# Fitting a minibinder to an SRPBCC domain

A site that mixes aromatic side chains with charged ones poses an awkward problem: a binder has to cover the nonpolar surface without stripping water from polar groups for which it offers no partner. The target here, an SRPBCC domain-containing protein from Rummeliibacillus pycnus, has such a site, with tryptophans and leucines lying among lysines and carboxylates.

Target sequence: MEILKFEIHQIIKAKVEKVWNELTNNEEIKNWFPELTYHETNDSDYYRWYDGNLDLKLDVIQKEVNQLMVFEWAGNIVQIQLKSTNEQTELSFSETLSEVTKHTPKDLAGWYVCIEKIRYLAEKTGKRVSEELWKIKYQEYRNIFGLNESHK

The starting design is an 89-residue helical minibinder: SKKPTPELVKKVLKKMKKNVKGTLKKFKAENADIASEEEVEETRKELERILKKYGKKVLQLLADGATEEELAAAVDRYQKMLLRILVRP

Modelled complex:
Amino acid sequence: MEILKFEIHQIIKAKVEKVWNELTNNEEIKNWFPELTYHETNDSDYYRWYDGNLDLKLDVIQKEVNQLMVFEWAGNIVQIQLKSTNEQTELSFSETLSEVTKHTPKDLAGWYVCIEKIRYLAEKTGKRVSEELWKIKYQEYRNIFGLNESHK
Amino acid sequence: SKKPTPELVKKVLKKMKKNVKGTLKKFKAENADIASEEEVEETRKELERILKKYGKKVLQLLADGATEEELAAAVDRYQKMLLRILVRP
Repeated sequence: MEILKFEIHQIIKAKVEKVWNELTNNEEIKNWFPELTYHETNDSDYYRWYDGNLDLKLDVIQKEVNQLMVFEWAGNIVQIQLKSTNEQTELSFSETLSEVTKHTPKDLAGWYVCIEKIRYLAEKTGKRVSEELWKIKYQEYRNIFGLNESHK
Repeated sequence: SKKPTPELVKKVLKKMKKNVKGTLKKFKAENADIASEEEVEETRKELERILKKYGKKVLQLLADGATEEELAAAVDRYQKMLLRILVRP
């Protein structure tokens, strides 16, 4: 069984603490991922997915403040690594895929858009991510994974 | 290691059915701009296959005298499978 790791990299013109705040402050998270909240406990941290139907605990596997967040995600593992460089942040996203399905491009396109929203929020640009960006990345990722549908 | 009652399992199965309905509804709403009717139908069939698979697993756990913790773990995996289909972050 082959395990795949998909990476997204971004340079964010903001300090690493600002980017970390986007990942861990629920007032910020609601602006880039409304269904998701972050919860810090004595024993372990977790993200919660809640959409009125599903209510899921997504365990944080590893956390290094301002540097690394690793958590469960939809049967996969998401890692977000932050590296501080000259008052900016190098963000490295990866998702370790237990398998590639026809839904994988949607998930990854969504993460690409989330990362762009995080960038705009941390940089305080006032910009909004284009609604077309998701569709562009969705098609790109479908091509990468060879998941184009056949017509009947 | 408390064993689930048949009444608990019925409630679990009912909730699992509701989860599929809610997941399909949200999928349709969020993918209206990209999903053909055929893709929606394929997704509905996929959700039904997952419900059938995990519904059978839940019933087998009851028959095998499994614990409530084992039942909860199966339901957790089931809901994460639904999330994988639904997810458009």

All structures and outcomes here are computed predictions, untested by experiment. Each candidate makes several substitutions in the incumbent, the best design so far, so an outcome belongs to the whole set.

## The end of helix 3 and the tail

With Lys18Phe + Glu42Arg + Arg88Gln, predicted binding deteriorates sharply versus the starting design. Binder Glu42 pairs with target Lys102, whereas arginine, which shares the lysine's charge, finds no lasting partner. The new Phe18 lies against target Leu54, and Gln88 keeps target Trp134 while adding Lys106. The pose shifts, giving binder Lys15 new salt bridges but costing binder Asn19 much of its hold on target Asn53 and Leu54, apparently a poor trade.

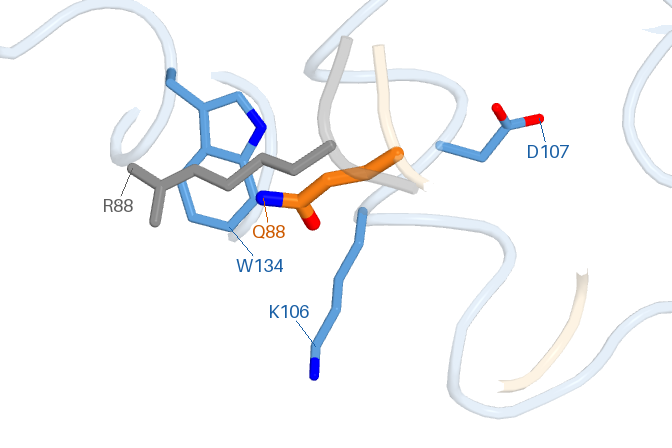
Arg88Gln beside target Lys106, Asp107 and Trp134, with the old side chain gray, the new one orange and target residues blue. Only one of the repeated predictions is pictured each time, with dashes for its possible hydrogen bonds; some don't hold up in repeat predictions, and the text doesn't count them.

Put simply, Lys26Tyr + Leu83Val + Arg84Lys is predicted to make the binder stick much less tightly. Binder Arg84 hydrogen-bonds to target Ser98 and the backbone of Ala74 and Gly75, and pairs with Glu99. Lysine keeps the charge but merely rests on Ala74. Binder Tyr26 reduces a salt bridge with target Glu35 to a hydrogen bond, and Val83 exchanges target Ala74 for Leu54. The combined polar losses may be responsible.

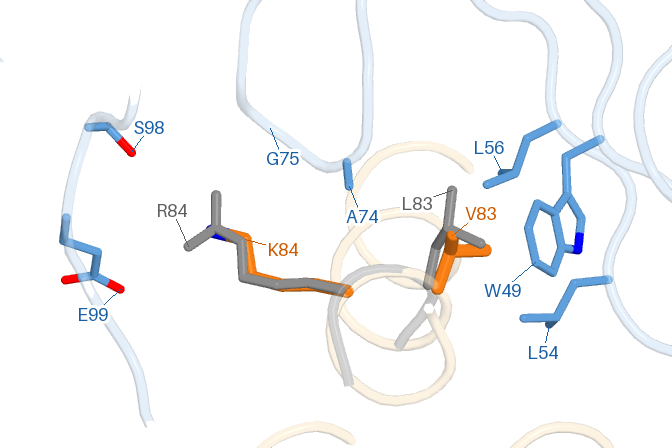
Arg84Lys and Leu83Val with target Trp49, Leu54, Leu56, Ala74, Gly75, Ser98 and Glu99.

In modelled binding, the Leu83Phe + Arg84Pro + Pro89Tyr candidate is essentially unchanged. Proline also gives up the polar contacts of binder Arg84, but Phe83 adds target Trp73. Binder Tyr89 keeps the old proline's partners, reaches target Cys114, and hydrogen-bonds to Trp73, Asp107 and Trp111. Gains in this aromatic pocket plausibly offset the loss. The starting design remains the incumbent.

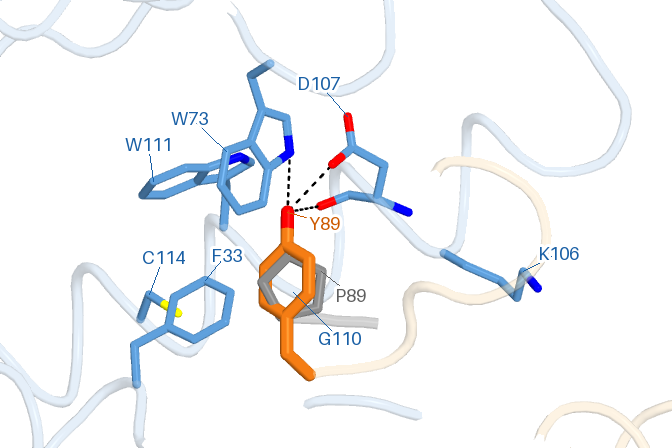
Pro89Tyr among target Phe33, Trp73, Asp107, Gly110, Trp111 and Cys114.

Under Glu39Phe + Gln79Tyr + Arg84Trp, predicted affinity moves steeply downward. In the incumbent, Glu39 sits near the like charge of target Glu149, and Gln79 lies on target Leu54 and Leu56. The candidate cannot be placed reliably on the target, so there are no new contacts to show which bulky ring, if any, is at fault.

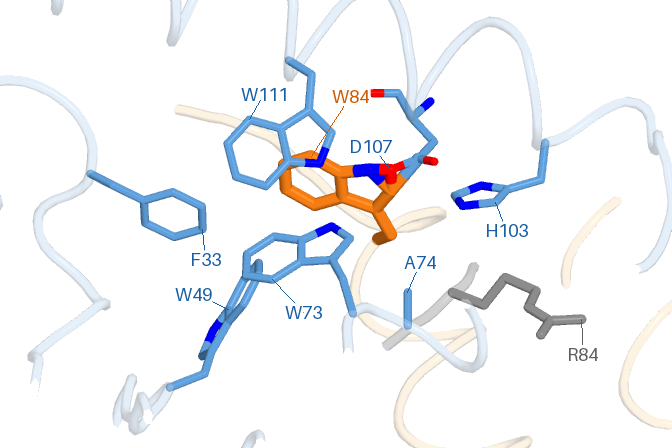
Arg84Trp with target Phe33, Trp49, Trp73, Ala74, His103, Asp107 and Trp111.

With Asn19Glu + Arg84Phe + Pro89Leu, computed binding falls far below the incumbent's. The set replaces the amide that bonds to target Asn53, the arginine that pairs with target Glu99, and the proline lying against target Phe33 and Trp111. Disturbing all these together may be too much, though the resulting pose is too uncertain to interpret.

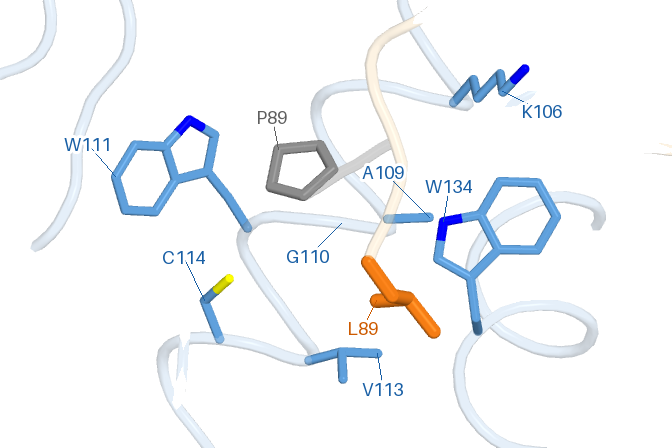
Pro89Leu with target Lys106, Gly110, Trp111, Val113, Cys114 and Trp134.

## Around target Trp134 and Trp49

Ile34Asp + Ile85Ser + Arg88Phe is expected to make the binder hold less tightly. Binder Phe88 leaves target Trp134 for the aromatic pocket, while binder Val87 loses target Trp73 and Asp107. Binder Asp34 gains a salt bridge to target Lys135 but abandons Trp134 and Tyr138. Binder Ser85 only grazes target His103, which isoleucine covered, and the backbone bond to target Lys106 goes. Losing both isoleucines may outweigh whatever the ring contributes.

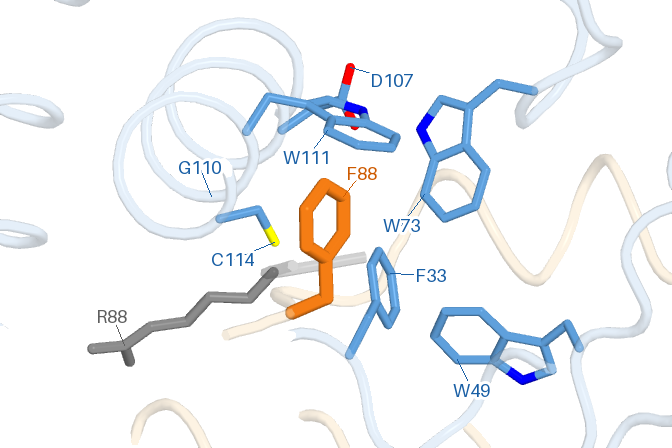
Arg88Phe among target Phe33, Trp49, Trp73, Asp107, Gly110, Trp111 and Cys114.

As for predicted binding, the Glu46Leu + Leu83Gln + Leu86Arg candidate is severely impaired. It removes the carboxylate that engages target Lys102 and His103, and puts polar groups in place of leucines near target Trp49. Either change could be costly, but no dependable pose emerges to tell them apart.

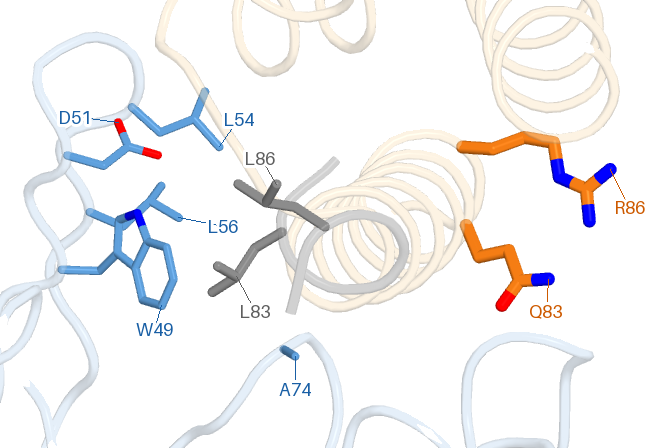
Leu83Gln and Leu86Arg laid onto the incumbent's pose, with target Trp49, Asp51, Leu54, Leu56 and Ala74.

Under Gly22Pro + Phe27Val + Arg88Lys, modelled affinity drops a long way. Binder Lys88 fails to keep the arginine's contact with target Trp134. Binder positions 22 and 27 hardly meet the target before or after, yet their neighbours change: Asn19 loses its backbone bond to target Asn53, and Lys26 moves its salt bridge from target Glu35 to Asp51. Proline, lacking a backbone NH, may be distorting helix 1.

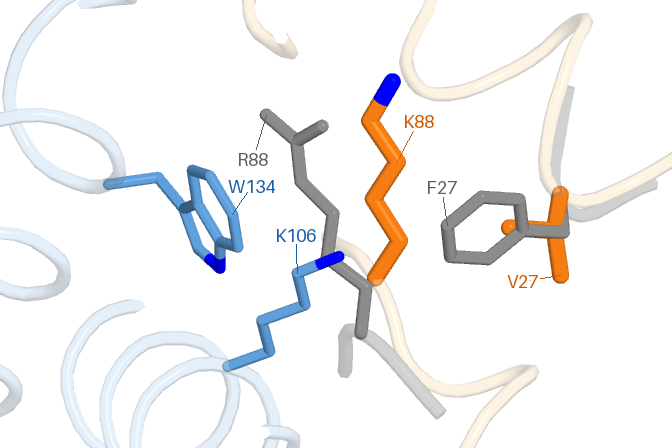
Arg88Lys and Phe27Val with target Lys106 and Trp134.

With Asn19Gln + Asn31Phe + Val87Trp, predicted binding improves over the incumbent. Binder Val87 touches target Trp49, Trp73 and Asp107; the broad indole keeps these and extends to Phe33, Gly110, Trp111 and Cys114. Binder Phe31 lies against target Lys106 and Trp134, where asparagine only brushed the lysine, and Gln19 preserves hydrogen bonding to target Asn53. Greater nonpolar burial is the likely gain. This candidate becomes the incumbent, with all three substitutions carried forward.

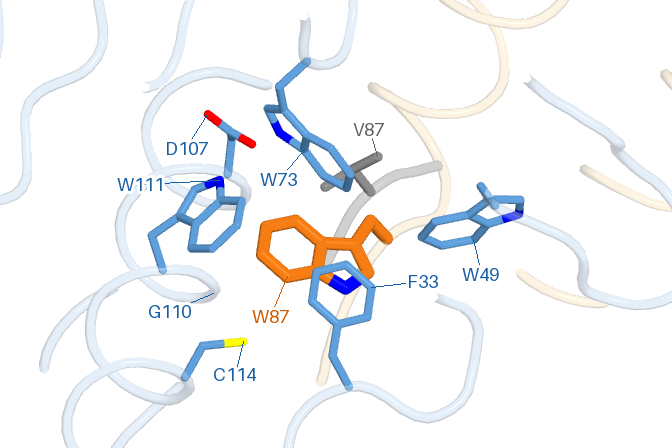
Val87Trp among target Phe33, Trp49, Trp73, Asp107, Gly110, Trp111 and Cys114.

## The target's Asn53 loop and adjoining strand

Gln19Glu + Thr23Ile + Arg88Glu is predicted to loosen the binder's grip greatly. Binder Glu19 keeps its own backbone bond to target Asn53 but loses the bond to that residue's backbone, as one would expect when a carboxylate replaces an amide donor. Binder Ile23 lacks the hydroxyl with which threonine can bond to the same asparagine. In the tail, Glu88 lets go of target Trp134, so the damage may come from both regions.

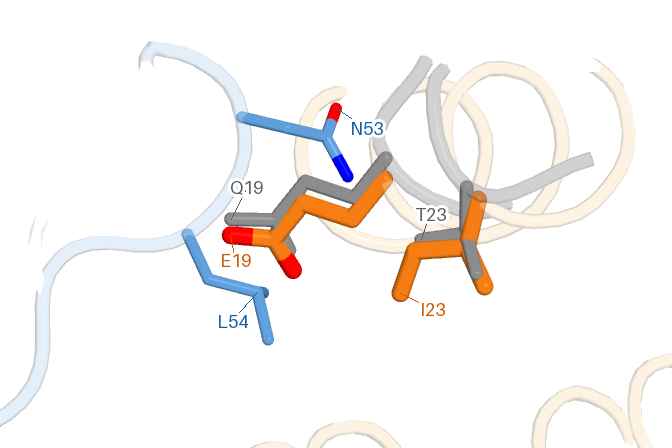
Gln19Glu and Thr23Ile beside target Asn53 and Leu54.

In computed binding, the Gln79Pro + Lys80Arg + Leu86Phe candidate is heavily impaired. Binder Arg80 keeps the salt bridge to target Glu72 and adds a bond to the Lys57 backbone, while Phe86 stays on target Trp49. Proline is the natural suspect, since it removes the bond from binder Gln79 to the backbone of target Asp55 and may strain helix 3. Binder Gln19 and Lys26 also lose contacts with the target loop.

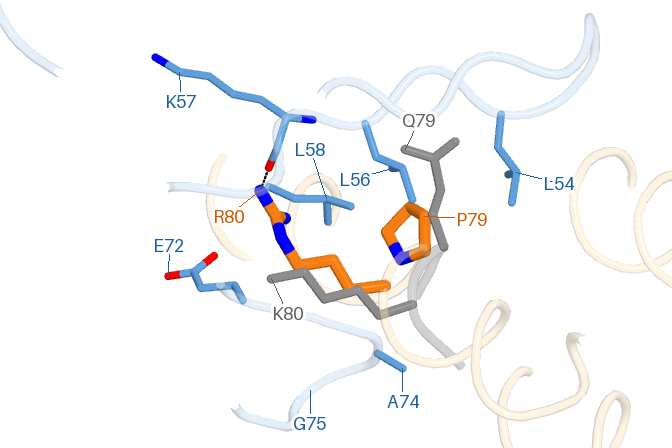
Lys80Arg and Gln79Pro with target Leu54, Leu56, Lys57, Glu72 and Ala74.

Under Asp76Asn + Lys80Ala + Leu86Ile, predicted affinity moves upward. Binder Asp76 scarcely reaches target Leu56, whereas asparagine settles against Leu56 and Lys57 and hydrogen-bonds to the latter's backbone. A neutral amide, able to donate as well as accept, probably suits this strand better. Binder Ala80 still touches target Ala74 but gives up the Glu72 salt bridge, evidently an affordable loss, and Ile86 keeps target Trp49. All three substitutions pass into the new incumbent.

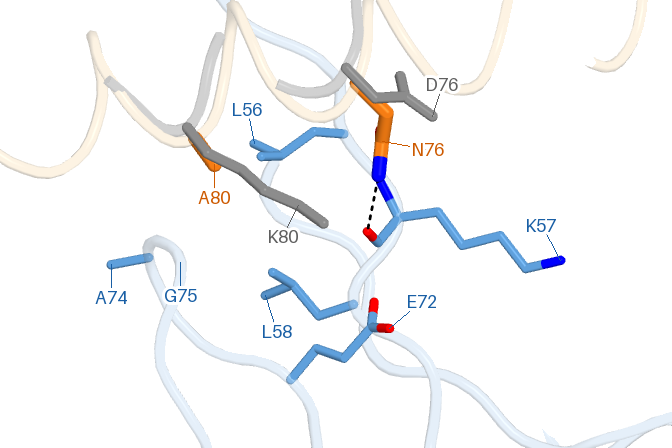
Lys80Ala and Asp76Asn with target Leu56, Lys57, Glu72 and Ala74.

## The aromatic pocket and its rim

With Ile34Val + Leu83Val + Arg84Leu, modelled binding holds about steady, and the incumbent stays. Binder Val34 retains target Trp134 and Tyr138, while Val83 retains target Trp49 and Trp73 and adds Leu54 and Leu56. Binder Leu84 loses the salt bridge to target Glu99 but lies against Ala74 and Asp107. Arginine thus seems dispensable in this setting, and valine at 83, seen earlier in a much poorer candidate, is not always harmful.

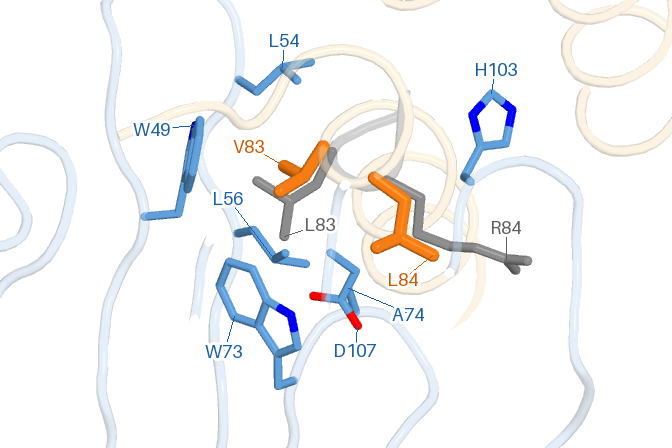
Arg84Leu and Leu83Val with target Trp49, Leu54, Leu56, Trp73, Ala74 and Asp107.

Lys26Arg + Glu42Asp + Ile86Met is expected to leave the binder sticking much as before. Binder Arg26 keeps the salt bridge to target Asp51, adds another to Glu35 and touches Trp49. Binder Met86 reaches target Leu54 as well as Trp49, and either acid at 42 only skims target Lys102. The extra contacts bring no clear benefit, and these conservative substitutions are not kept.

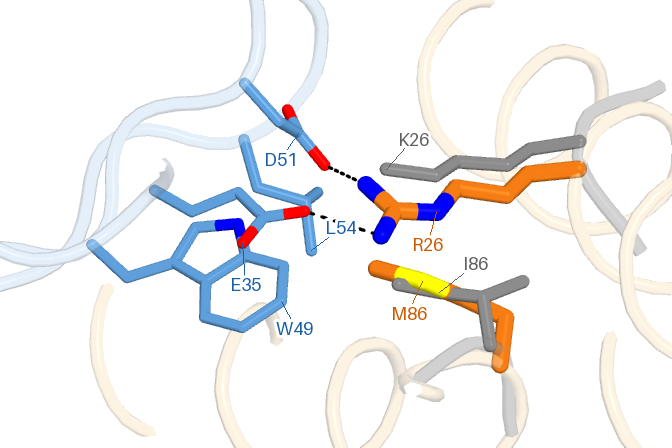
Lys26Arg and Ile86Met with target Glu35, Trp49, Asp51 and Leu54.

In predicted binding, the Phe31Asn + Asn76Asp + Trp87Val candidate is impaired. These substitutions restore starting residues. Of the tryptophan's pocket partners, binder Val87 keeps only target Asp107. Binder Asn31 loses target Trp134, and Asp76 loses the bond to the backbone of target Lys57. This supports the value of the replaced trio as a group, without ranking its members, and the incumbent stands.

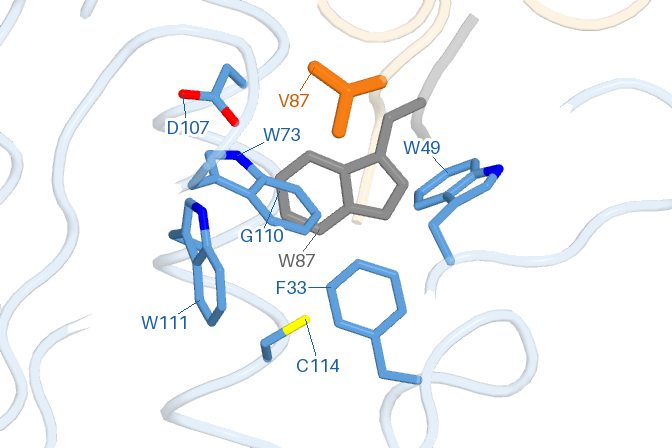
Trp87Val among target Phe33, Trp49, Trp73, Asp107, Gly110, Trp111 and Cys114.

## The interface as a whole

The best design carries Asn19Gln + Asn31Phe + Asp76Asn + Lys80Ala + Leu86Ile + Val87Trp. It is predicted to bind far better than the start, and its interface is modelled with confidence.

Final sequence: SKKPTPELVKKVLKKMKKQVKGTLKKFKAEFADIASEEEVEETRKELERILKKYGKKVLQLLADGATEEELAAAVNRYQAMLLRIIWRP

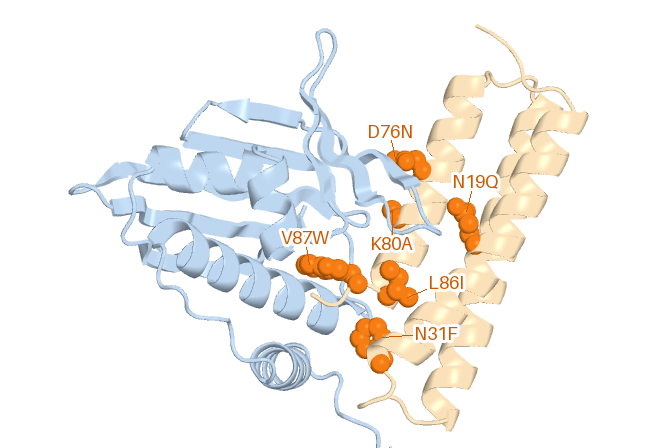
The final complex, with the target pale blue, the binder pale orange and side chains that differ from the start as orange spheres.

The predictions favor a binder that combines tryptophan at 87, in the pocket lined by target Phe33, Trp49, Trp73 and Trp111, with phenylalanine at 31 against target Trp134 and asparagine at 76 against the target strand. Rings at binder 88 or 89 can reach the same pocket, but bring no net gain in the combinations tried. Around the pocket, the favored binder side chains are nonpolar: isoleucine or valine at 34, leucine, valine or phenylalanine at 83, isoleucine at 85, and isoleucine or methionine at 86.

On the polar rim, the predictions favor an amide at binder 19 and threonine at 23 for target Asn53, a positive charge at 26 for target Asp51, glutamate at 46 for target Lys102 and His103, and glutamine at 79 for the backbone of target Asp55. Alanine suffices at binder 80, and 84 tolerates some change. Binder Arg88 is best left against target Trp134, since every candidate replacing it fares worse. With the caution that no substitution is tested alone, the things to avoid in the binder are proline at helical positions 22 and 79, a carboxylate at 19, and polar side chains at 34, 83, 85 and 86.